# Designing an antibody against an RNA-binding protein

Our target is an RNA-binding protein from Cytophagales, or possibly one domain of it: MNKFKPRYTERTRNQSTSSVKEVLEKYLEIYRLKESFDETYVTAHWEKIMGKPIASRTTSVFVKGNTLYVQLDSAPLREELVRAKGKILEMVNAEMGKTLVTDIVYF

Our starting antibody Fv, numbered sequentially along each chain: VH: EVQLVESGGGLMRPGGSLKLSCAASGFTISDFSMSWVRQTPEKRLEWVAYIQAELGITYYADTEKGRFTISRDNAKNTLYLQLSSLKIEDTAMYYCVRISKKSSDMAYWGQGTSVTVSS VL: DIKMTQSPSSMYASLGERVTFTCKASQDISNYLSWFQQRPGKSPKTLIYRASTLMDGVPSRFSGSGSGQDYSLTISSLEYEDMGVYFCLQQATETFTFGGGTKLELK

Co-folded model of the target and the binder:
Amino acid sequence: MNKFKPRYTERTRNQSTSSVKEVLEKYLEIYRLKESFDETYVTAHWEKIMGKPIASRTTSVFVKGNTLYVQLDSAPLREELVRAKGKILEMVNAEMGKTLVTDIVYF
Amino acid sequence: EVQLVESGGGLMRPGGSLKLSCAASGFTISDFSMSWVRQTPEKRLEWVAYIQAELGITYYADTEKGRFTISRDNAKNTLYLQLSSLKIEDTAMYYCVRISKKSSDMAYWGQGTSVTVSS
Amino acid sequence: DIKMTQSPSSMYASLGERVTFTCKASQDISNYLSWFQQRPGKSPKTLIYRASTLMDGVPSRFSGSGSGQDYSLTISSLEYEDMGVYFCLQQATETFTFGGGTKLELK
Repeated sequence: MNKFKPRYTERTRNQSTSSVKEVLEKYLEIYRLKESFDETYVTAHWEKIMGKPIASRTTSVFVKGNTLYVQLDSAPLREELVRAKGKILEMVNAEMGKTLVTDIVYF
Repeated sequence: EVQLVESGGGLMRPGGSLKLSCAASGFTISDFSMSWVRQTPEKRLEWVAYIQAELGITYYADTEKGRFTISRDNAKNTLYLQLSSLKIEDTAMYYCVRISKKSSDMAYWGQGTSVTVSS
Repeated sequence: DIKMTQSPSSMYASLGERVTFTCKASQDISNYLSWFQQRPGKSPKTLIYRASTLMDGVPSRFSGSGSGQDYSLTISSLEYEDMGVYFCLQQATETFTFGGGTKLELK
């Protein structure tokens, strides 16, 4: 039953073999979770940066590569944001604490 | 210390115009979204207008649509509300509000300036 | 505009009593709801944002709950300083709407 104290060394070796597989699987999971977190982080910080009124008209916001993709359901607002592209990039990167984006695509 | 001081209220007749001011100190006004909220004599709260921080994009309540204009003078660190075509229903205490960056909520309120519209 | 209906419009309660105020939105506001307290002669003060998150410095006897269209503010044990009017505010869209308020008085 719990006779593994010497066999706990073998269980630790099996855990060490499972640990190599678990480390690889955990690495792949962490990479996938980090990528998902970055996408979620941009969405959450969009509202903080732009405020609730603008965020409420934003139907999609995400980052791919170095490009911020923004979908709005208000044509007048989209026109305003197009004119302010450079300022928006500056605001987003400042909030992210890094140069995450260098361009904005409205769709 | 954050401070918001409203001024410019008074007694007006229907159809008149008035410009309210909100002098901000302790922060740079263009770094924060700002809002005007009014409280009627019946003690109901009504949101009036909003200006987005750095971009200055504005939004207005449907009830005053086209009669009020929110603006600011960053050099004077002052927020404005231009009231036009005043109605008796515009009688209220007008509050200047700074929006929290953290919560996106109405975190700092001034003491208000009173507007009374009567014939 | 989204209409906000608060209930009751007024109530009397005793010290130590558990009290609950409700706020109903005319459509789903996805937890973009704040609760405010206005003590006599004072400007409103935010208690709760995002339906359930307490502002710093707000006593833990205050709590918020709900989702969709239906939201509640609860005071677990009423204290004398809790007298005043309580408002809800929706910020789910580009236009913001306050509820009509609930006046709380001590018996």

Every structure and outcome here comes from prediction rather than measurement.

## Round 1

We begin with two heavy-chain substitutions, E to Q at position 54 and L to D at position 55. Both original residues touch target K87 and M91, and the leucine also reaches target M50 and I88.

The pair is predicted to be very harmful, and no reliable pose emerges. A plausible cause is the cost of burying aspartate's charge among hydrophobic side chains. The starting design remains our parent sequence.

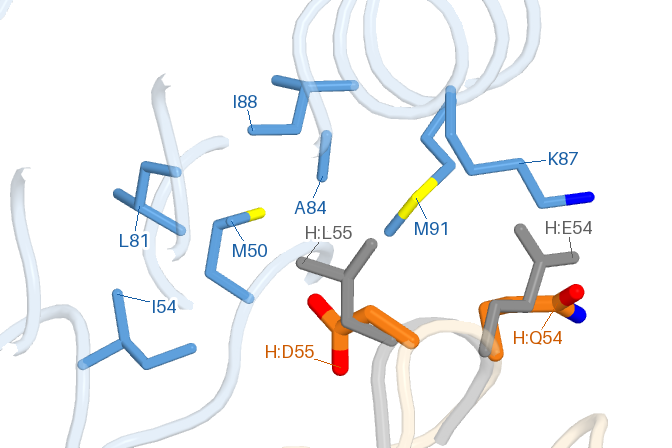
Heavy-chain Q54 and D55 overlaid on the parent pose near target M50, K87, I88 and M91, with old side chains gray, new ones orange and target residues blue. These views use one predicted model apiece and draw its polar contacts as dashes; the description keeps to bonds found in a majority of the models.

## Round 2

Next come heavy-chain Q to M at position 52 and light-chain T to N at position 93. The glutamine hydrogen-bonds to the backbone of target I49 and lies against target M50 and I54; the threonine grazes target S56.

This variant is predicted to bind far worse, and its placement is uncertain. Methionine cannot reproduce glutamine's hydrogen bonding, which may matter.

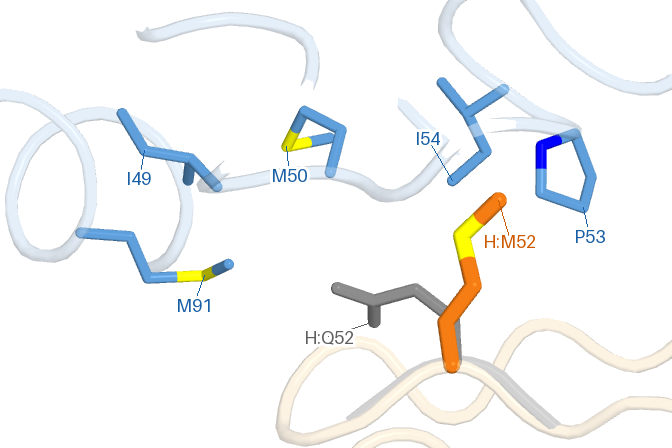
Heavy-chain M52 overlaid on the parent pose near target I49, M50 and I54.

## Round 3

Take heavy-chain Q to L at position 52, with Y to R at position 59. Both old residues contact target I54, and the tyrosine also meets target P53.

The result is computed to be highly unfavorable, with no dependable pose. Leucine cannot supply the backbone hydrogen bond either, though arginine may share the blame.

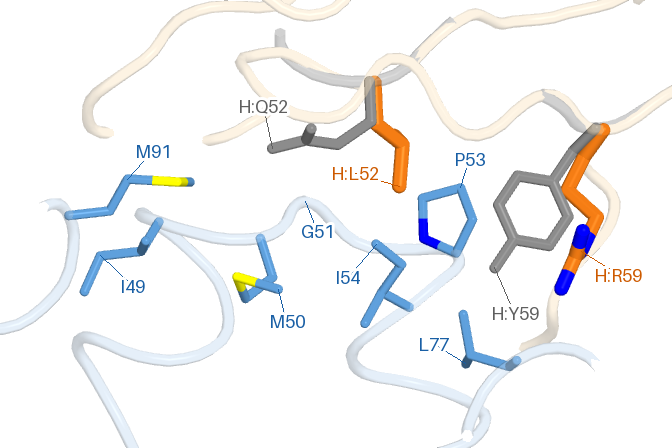
Heavy-chain L52 and R59 overlaid on the parent pose near target I49, P53 and I54.

## Round 4

Now two tyrosines change: heavy-chain Y to Q at position 50 and light-chain Y to R at position 32. The first rests on target P53; the second hydrogen-bonds to target E47 and touches target K52.

Binding is predicted to be worse. Without a trustworthy pose, we can only suspect lost packing against the proline or repulsion from the lysine.

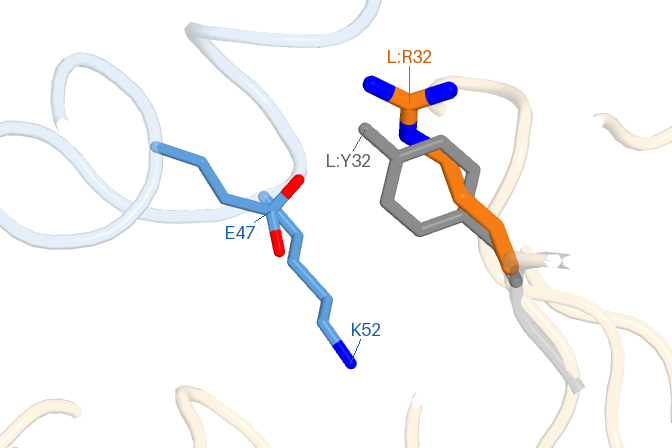
Light-chain R32 with target E47 and K52.

## Round 5

Here both chains change at position 50: heavy-chain Y to R and light-chain R to L. The tyrosine covers target P53, while the original arginine forms a salt bridge with target E47, close to target K52.

Together they are predicted to destabilize the complex greatly. The pose is unresolved, but losing both a ring and a charge pair could explain it.

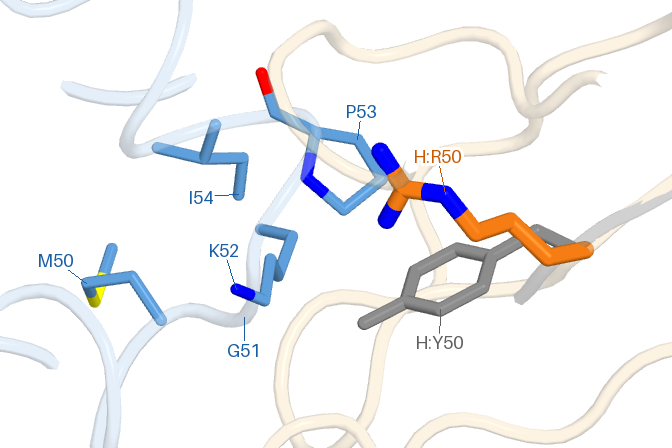
Heavy-chain R50 overlaid on the parent pose near target K52 and P53.

## Round 6

Heavy-chain Y to R at position 50 returns, alongside light-chain E to N at position 94. Both old residues touch target P53. The glutamate also makes a salt bridge with target R57 and a backbone hydrogen bond to target S56.

The predicted effect is severely damaging, leaving no clear pose. Perhaps the shift toward positive charge suits this basic stretch poorly.

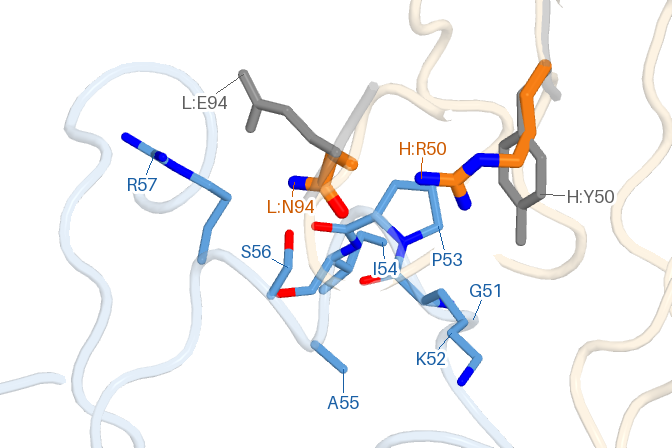
Heavy-chain R50 and light-chain N94 overlaid on the parent pose near target P53, S56 and R57.

## Round 7

Consider heavy-chain L to Y at position 55 and S to K at position 104. The leucine sits among target M50, K87, I88 and M91, and the serine against target K52.

Much worse binding is predicted, without a settled pose. Tyrosine may be too bulky, and the two lysines may repel.

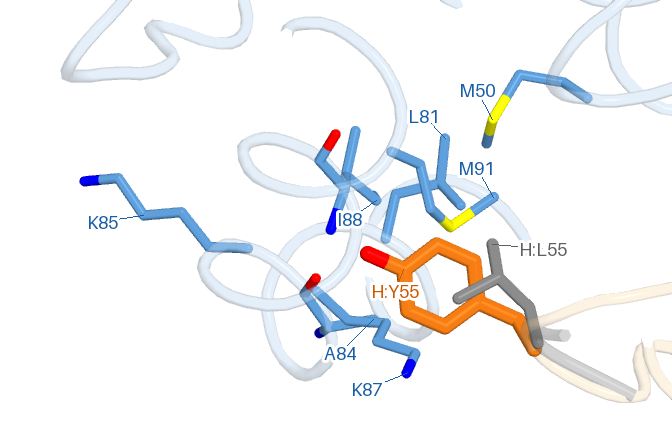
Heavy-chain Y55 overlaid on the parent pose near target M50, I88 and M91.

## Round 8

This round combines heavy-chain S to E at position 104 with light-chain E to Y at position 94. The serine contacts target K52, and the original glutamate pairs with target R57.

The combination is computed to be strongly unfavorable. Its contacts are uncertain, but giving up the salt bridge may outweigh any new attraction to the lysine.

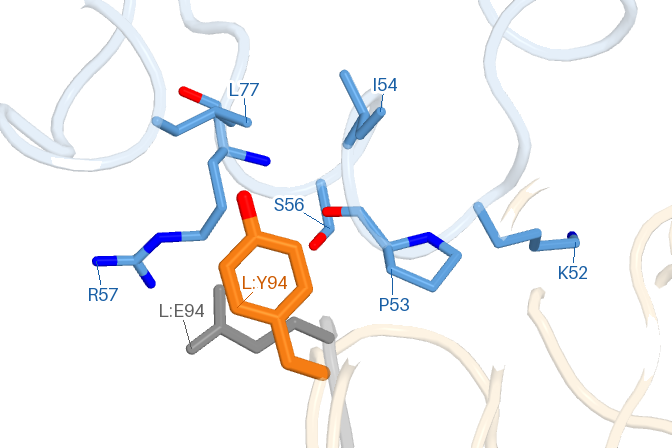
Light-chain Y94 overlaid on the parent pose near target P53, S56 and R57.

## Round 9

We move to heavy-chain Y to K at position 59 and light-chain A to F at position 92. The tyrosine leans on target P53 and I54; the alanine only brushes target S56.

These substitutions are predicted to be very damaging, and no credible pose results. Added positive charge or added bulk could be responsible.

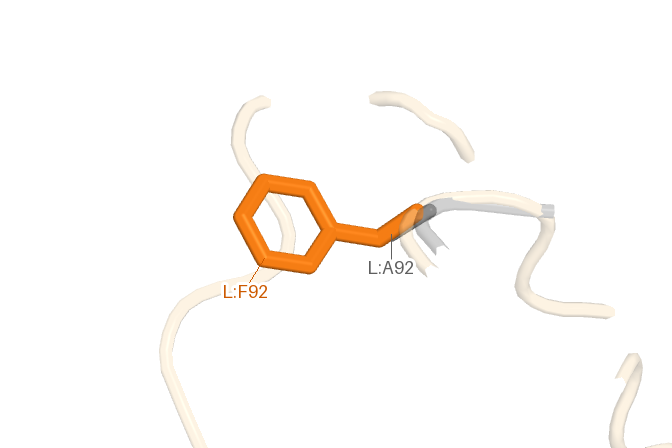
Light-chain F92 overlaid on the parent pose, with no target residue near enough to draw.

## Round 10

Heavy-chain L to Y at position 55 now accompanies light-chain F to L at position 96. The old leucine occupies the patch around target I88, and the phenylalanine meets target P53.

The complex is predicted to be greatly destabilized, its arrangement unclear. Crowding by tyrosine is again possible, although neither round containing it isolates that effect.

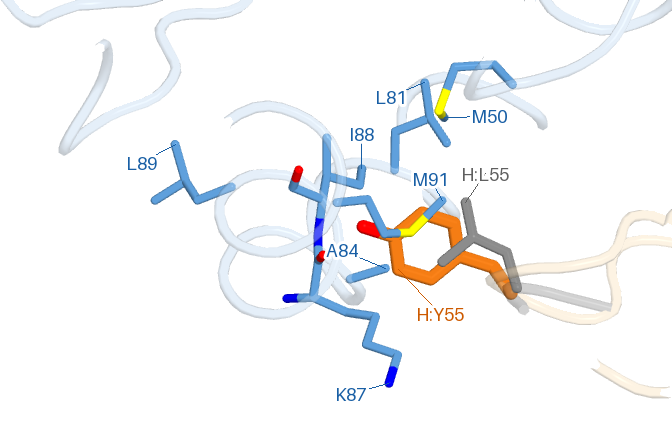
Heavy-chain Y55 overlaid on the parent pose near target K87, I88 and M91.

## Round 11

Our next pair is heavy-chain I to Y at position 57 and light-chain Y to Q at position 32. The isoleucine contacts target I54, L77 and E80; the original tyrosine contacts target E47 and K52.

This is predicted to be harmful, so the parent sequence is still the starting design. No firm pose emerges, but a ring may fit poorly where isoleucine sits.

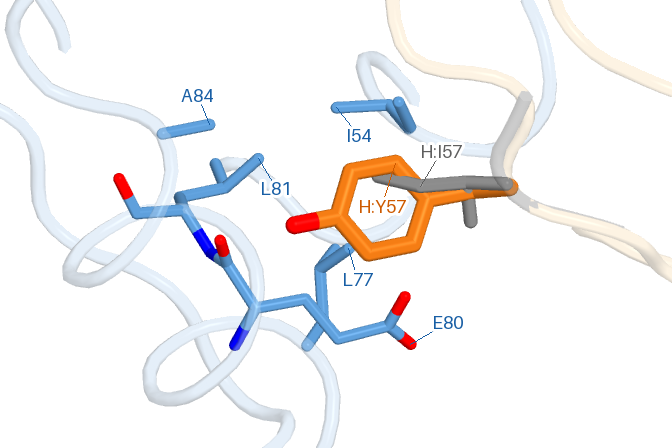
Heavy-chain Y57 overlaid on the parent pose near target I54, L77 and E80.

## Round 12

Light-chain Y to Q at position 32 appears again, with heavy-chain K to Y at position 101. The outgoing tyrosine hydrogen-bonds to target E47, while the lysine scarcely reaches target K48.

The variant is predicted to bind far better, and both substitutions enter the parent sequence. Heavy-chain Y101 lies against target K48 and E95, hydrogen-bonding to the latter. Light-chain Q32 hydrogen-bonds to target K52, and heavy-chain I57 loses contact with target L77. The new bonds and packing plausibly help, but neither substitution is tested alone.

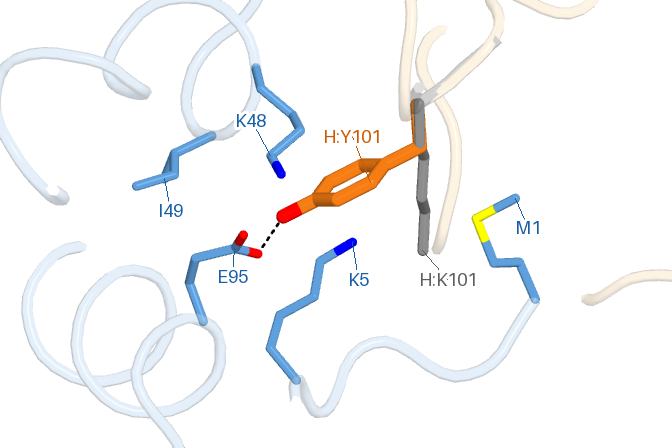
Heavy-chain Y101 with target K48, I49 and E95.

## Round 13

From this parent sequence come heavy-chain L to I at position 55 and S to R at position 104. The leucine touches target K87, I88 and M91; the serine touches target K52.

The pair is computed to be very unfavorable and is dropped. Isoleucine contacts target M50, A84, I88 and M91. Arginine lies along target E47, K48 and K52, forming a salt bridge with the glutamate. Heavy-chain I57 regains target L77, but heavy-chain E54 and Y101 lose packing against target K87 and E95, respectively. These mixed changes do not explain so large a setback.

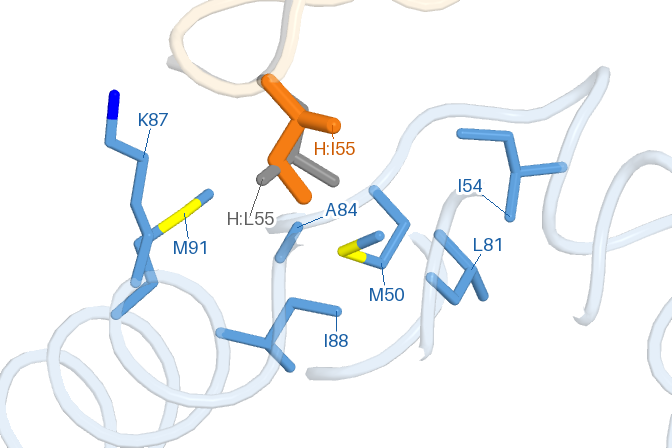
Heavy-chain I55 with target M50, A84, I88 and M91.

## Round 14

Now we have heavy-chain Y to V at position 59 and light-chain T to N at position 53. The tyrosine rests on target P53; the threonine has no consistent target contact.

The change is predicted to be advantageous, and both substitutions carry forward. Valine touches target P53 and R57, while asparagine makes no steady contact. The pose shifts: heavy-chain W47 meets target P53, and heavy-chain Y50 reaches target I54 and hydrogen-bonds to the backbone of target M50. Heavy-chain Q52 loses its own bond to that residue, and heavy-chain Y101 stops packing against target E95. The smaller valine may let its aromatic neighbors settle closer, though the asparagine could contribute indirectly.

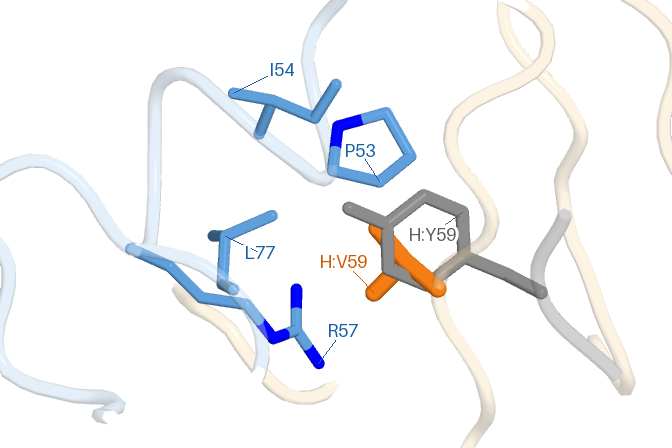
Heavy-chain V59 with target P53, I54 and R57.

## Round 15

Two heavy-chain substitutions follow, Y to I at position 50 and I to K at position 57. The tyrosine bonds to the target M50 backbone and covers target P53 and I54; the original isoleucine meets target I54, E80 and L81.

They are predicted to be highly damaging, so the parent sequence stands. No reliable pose emerges, but removing tyrosine's ring and hydroxyl, or placing charge in mostly hydrophobic surroundings, could be costly.

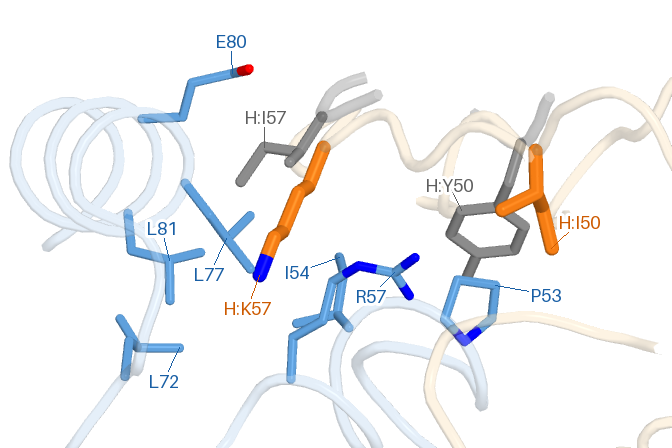
Heavy-chain I50 and K57 overlaid on the parent pose near target P53, I54, E80 and L81.

## Round 16

Here the substitutions are heavy-chain Y to R at position 101 and light-chain T to S at position 93. In the current pose, the old residues merely skim target K48 and S56, respectively.

The pair is predicted to be helpful, and we keep both. The new residues make the same glancing contacts, which leaves the gain unexplained.

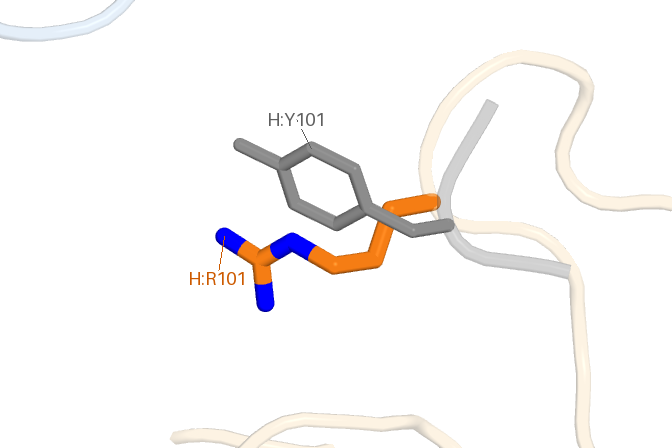
Heavy-chain R101, with no target residue near enough to draw.

## What this target wants

Round 16 gives our best design, predicted to bind far better than the start, with a confidently modelled interface: VH: EVQLVESGGGLMRPGGSLKLSCAASGFTISDFSMSWVRQTPEKRLEWVAYIQAELGITVYADTEKGRFTISRDNAKNTLYLQLSSLKIEDTAMYYCVRISRKSSDMAYWGQGTSVTVSS VL: DIKMTQSPSSMYASLGERVTFTCKASQDISNQLSWFQQRPGKSPKTLIYRASNLMDGVPSRFSGSGSGQDYSLTISSLEYEDMGVYFCLQQASETFTFGGGTKLELK

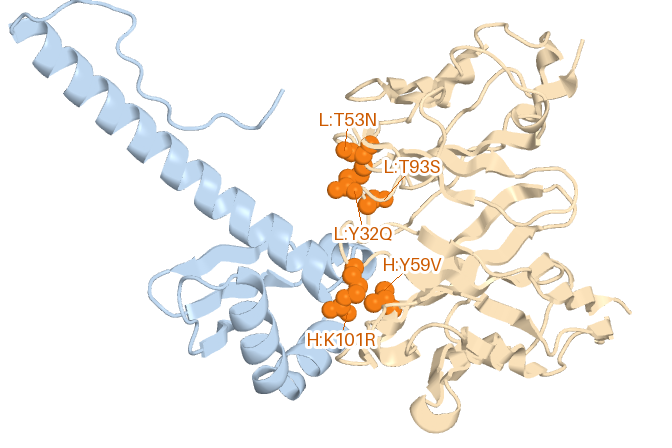
The final complex, with the target pale blue, the antibody pale orange and side chains that differ from the start as orange spheres.

The predictions favor aromatic rings around target P53, supplied by heavy-chain W47 and Y50 and light-chain F96, with a compact valine at heavy-chain position 59. Heavy-chain Y50 and Q52 provide hydrogen bonds to the target backbone. Aliphatic side chains suit the neighboring surface: heavy-chain L55 against target M50, I88 and M91, and heavy-chain I57 against target I54.

Around the target's positive charges, the predictions favor polar or acidic partners. In the final model, target K52 has a hydrogen bond with light-chain Q32 and a salt bridge with heavy-chain D105. Beside it, the small heavy-chain S104 bonds to the target E47 backbone, while light-chain E94 lies against target R57.

They argue against charge or a different shape at heavy-chain positions 55 and 57, losing hydrogen bonds at heavy-chain positions 50 and 52, long charged side chains at heavy-chain position 104, and replacing light-chain E94. Because every round changes two residues, each of these preferences remains an inference.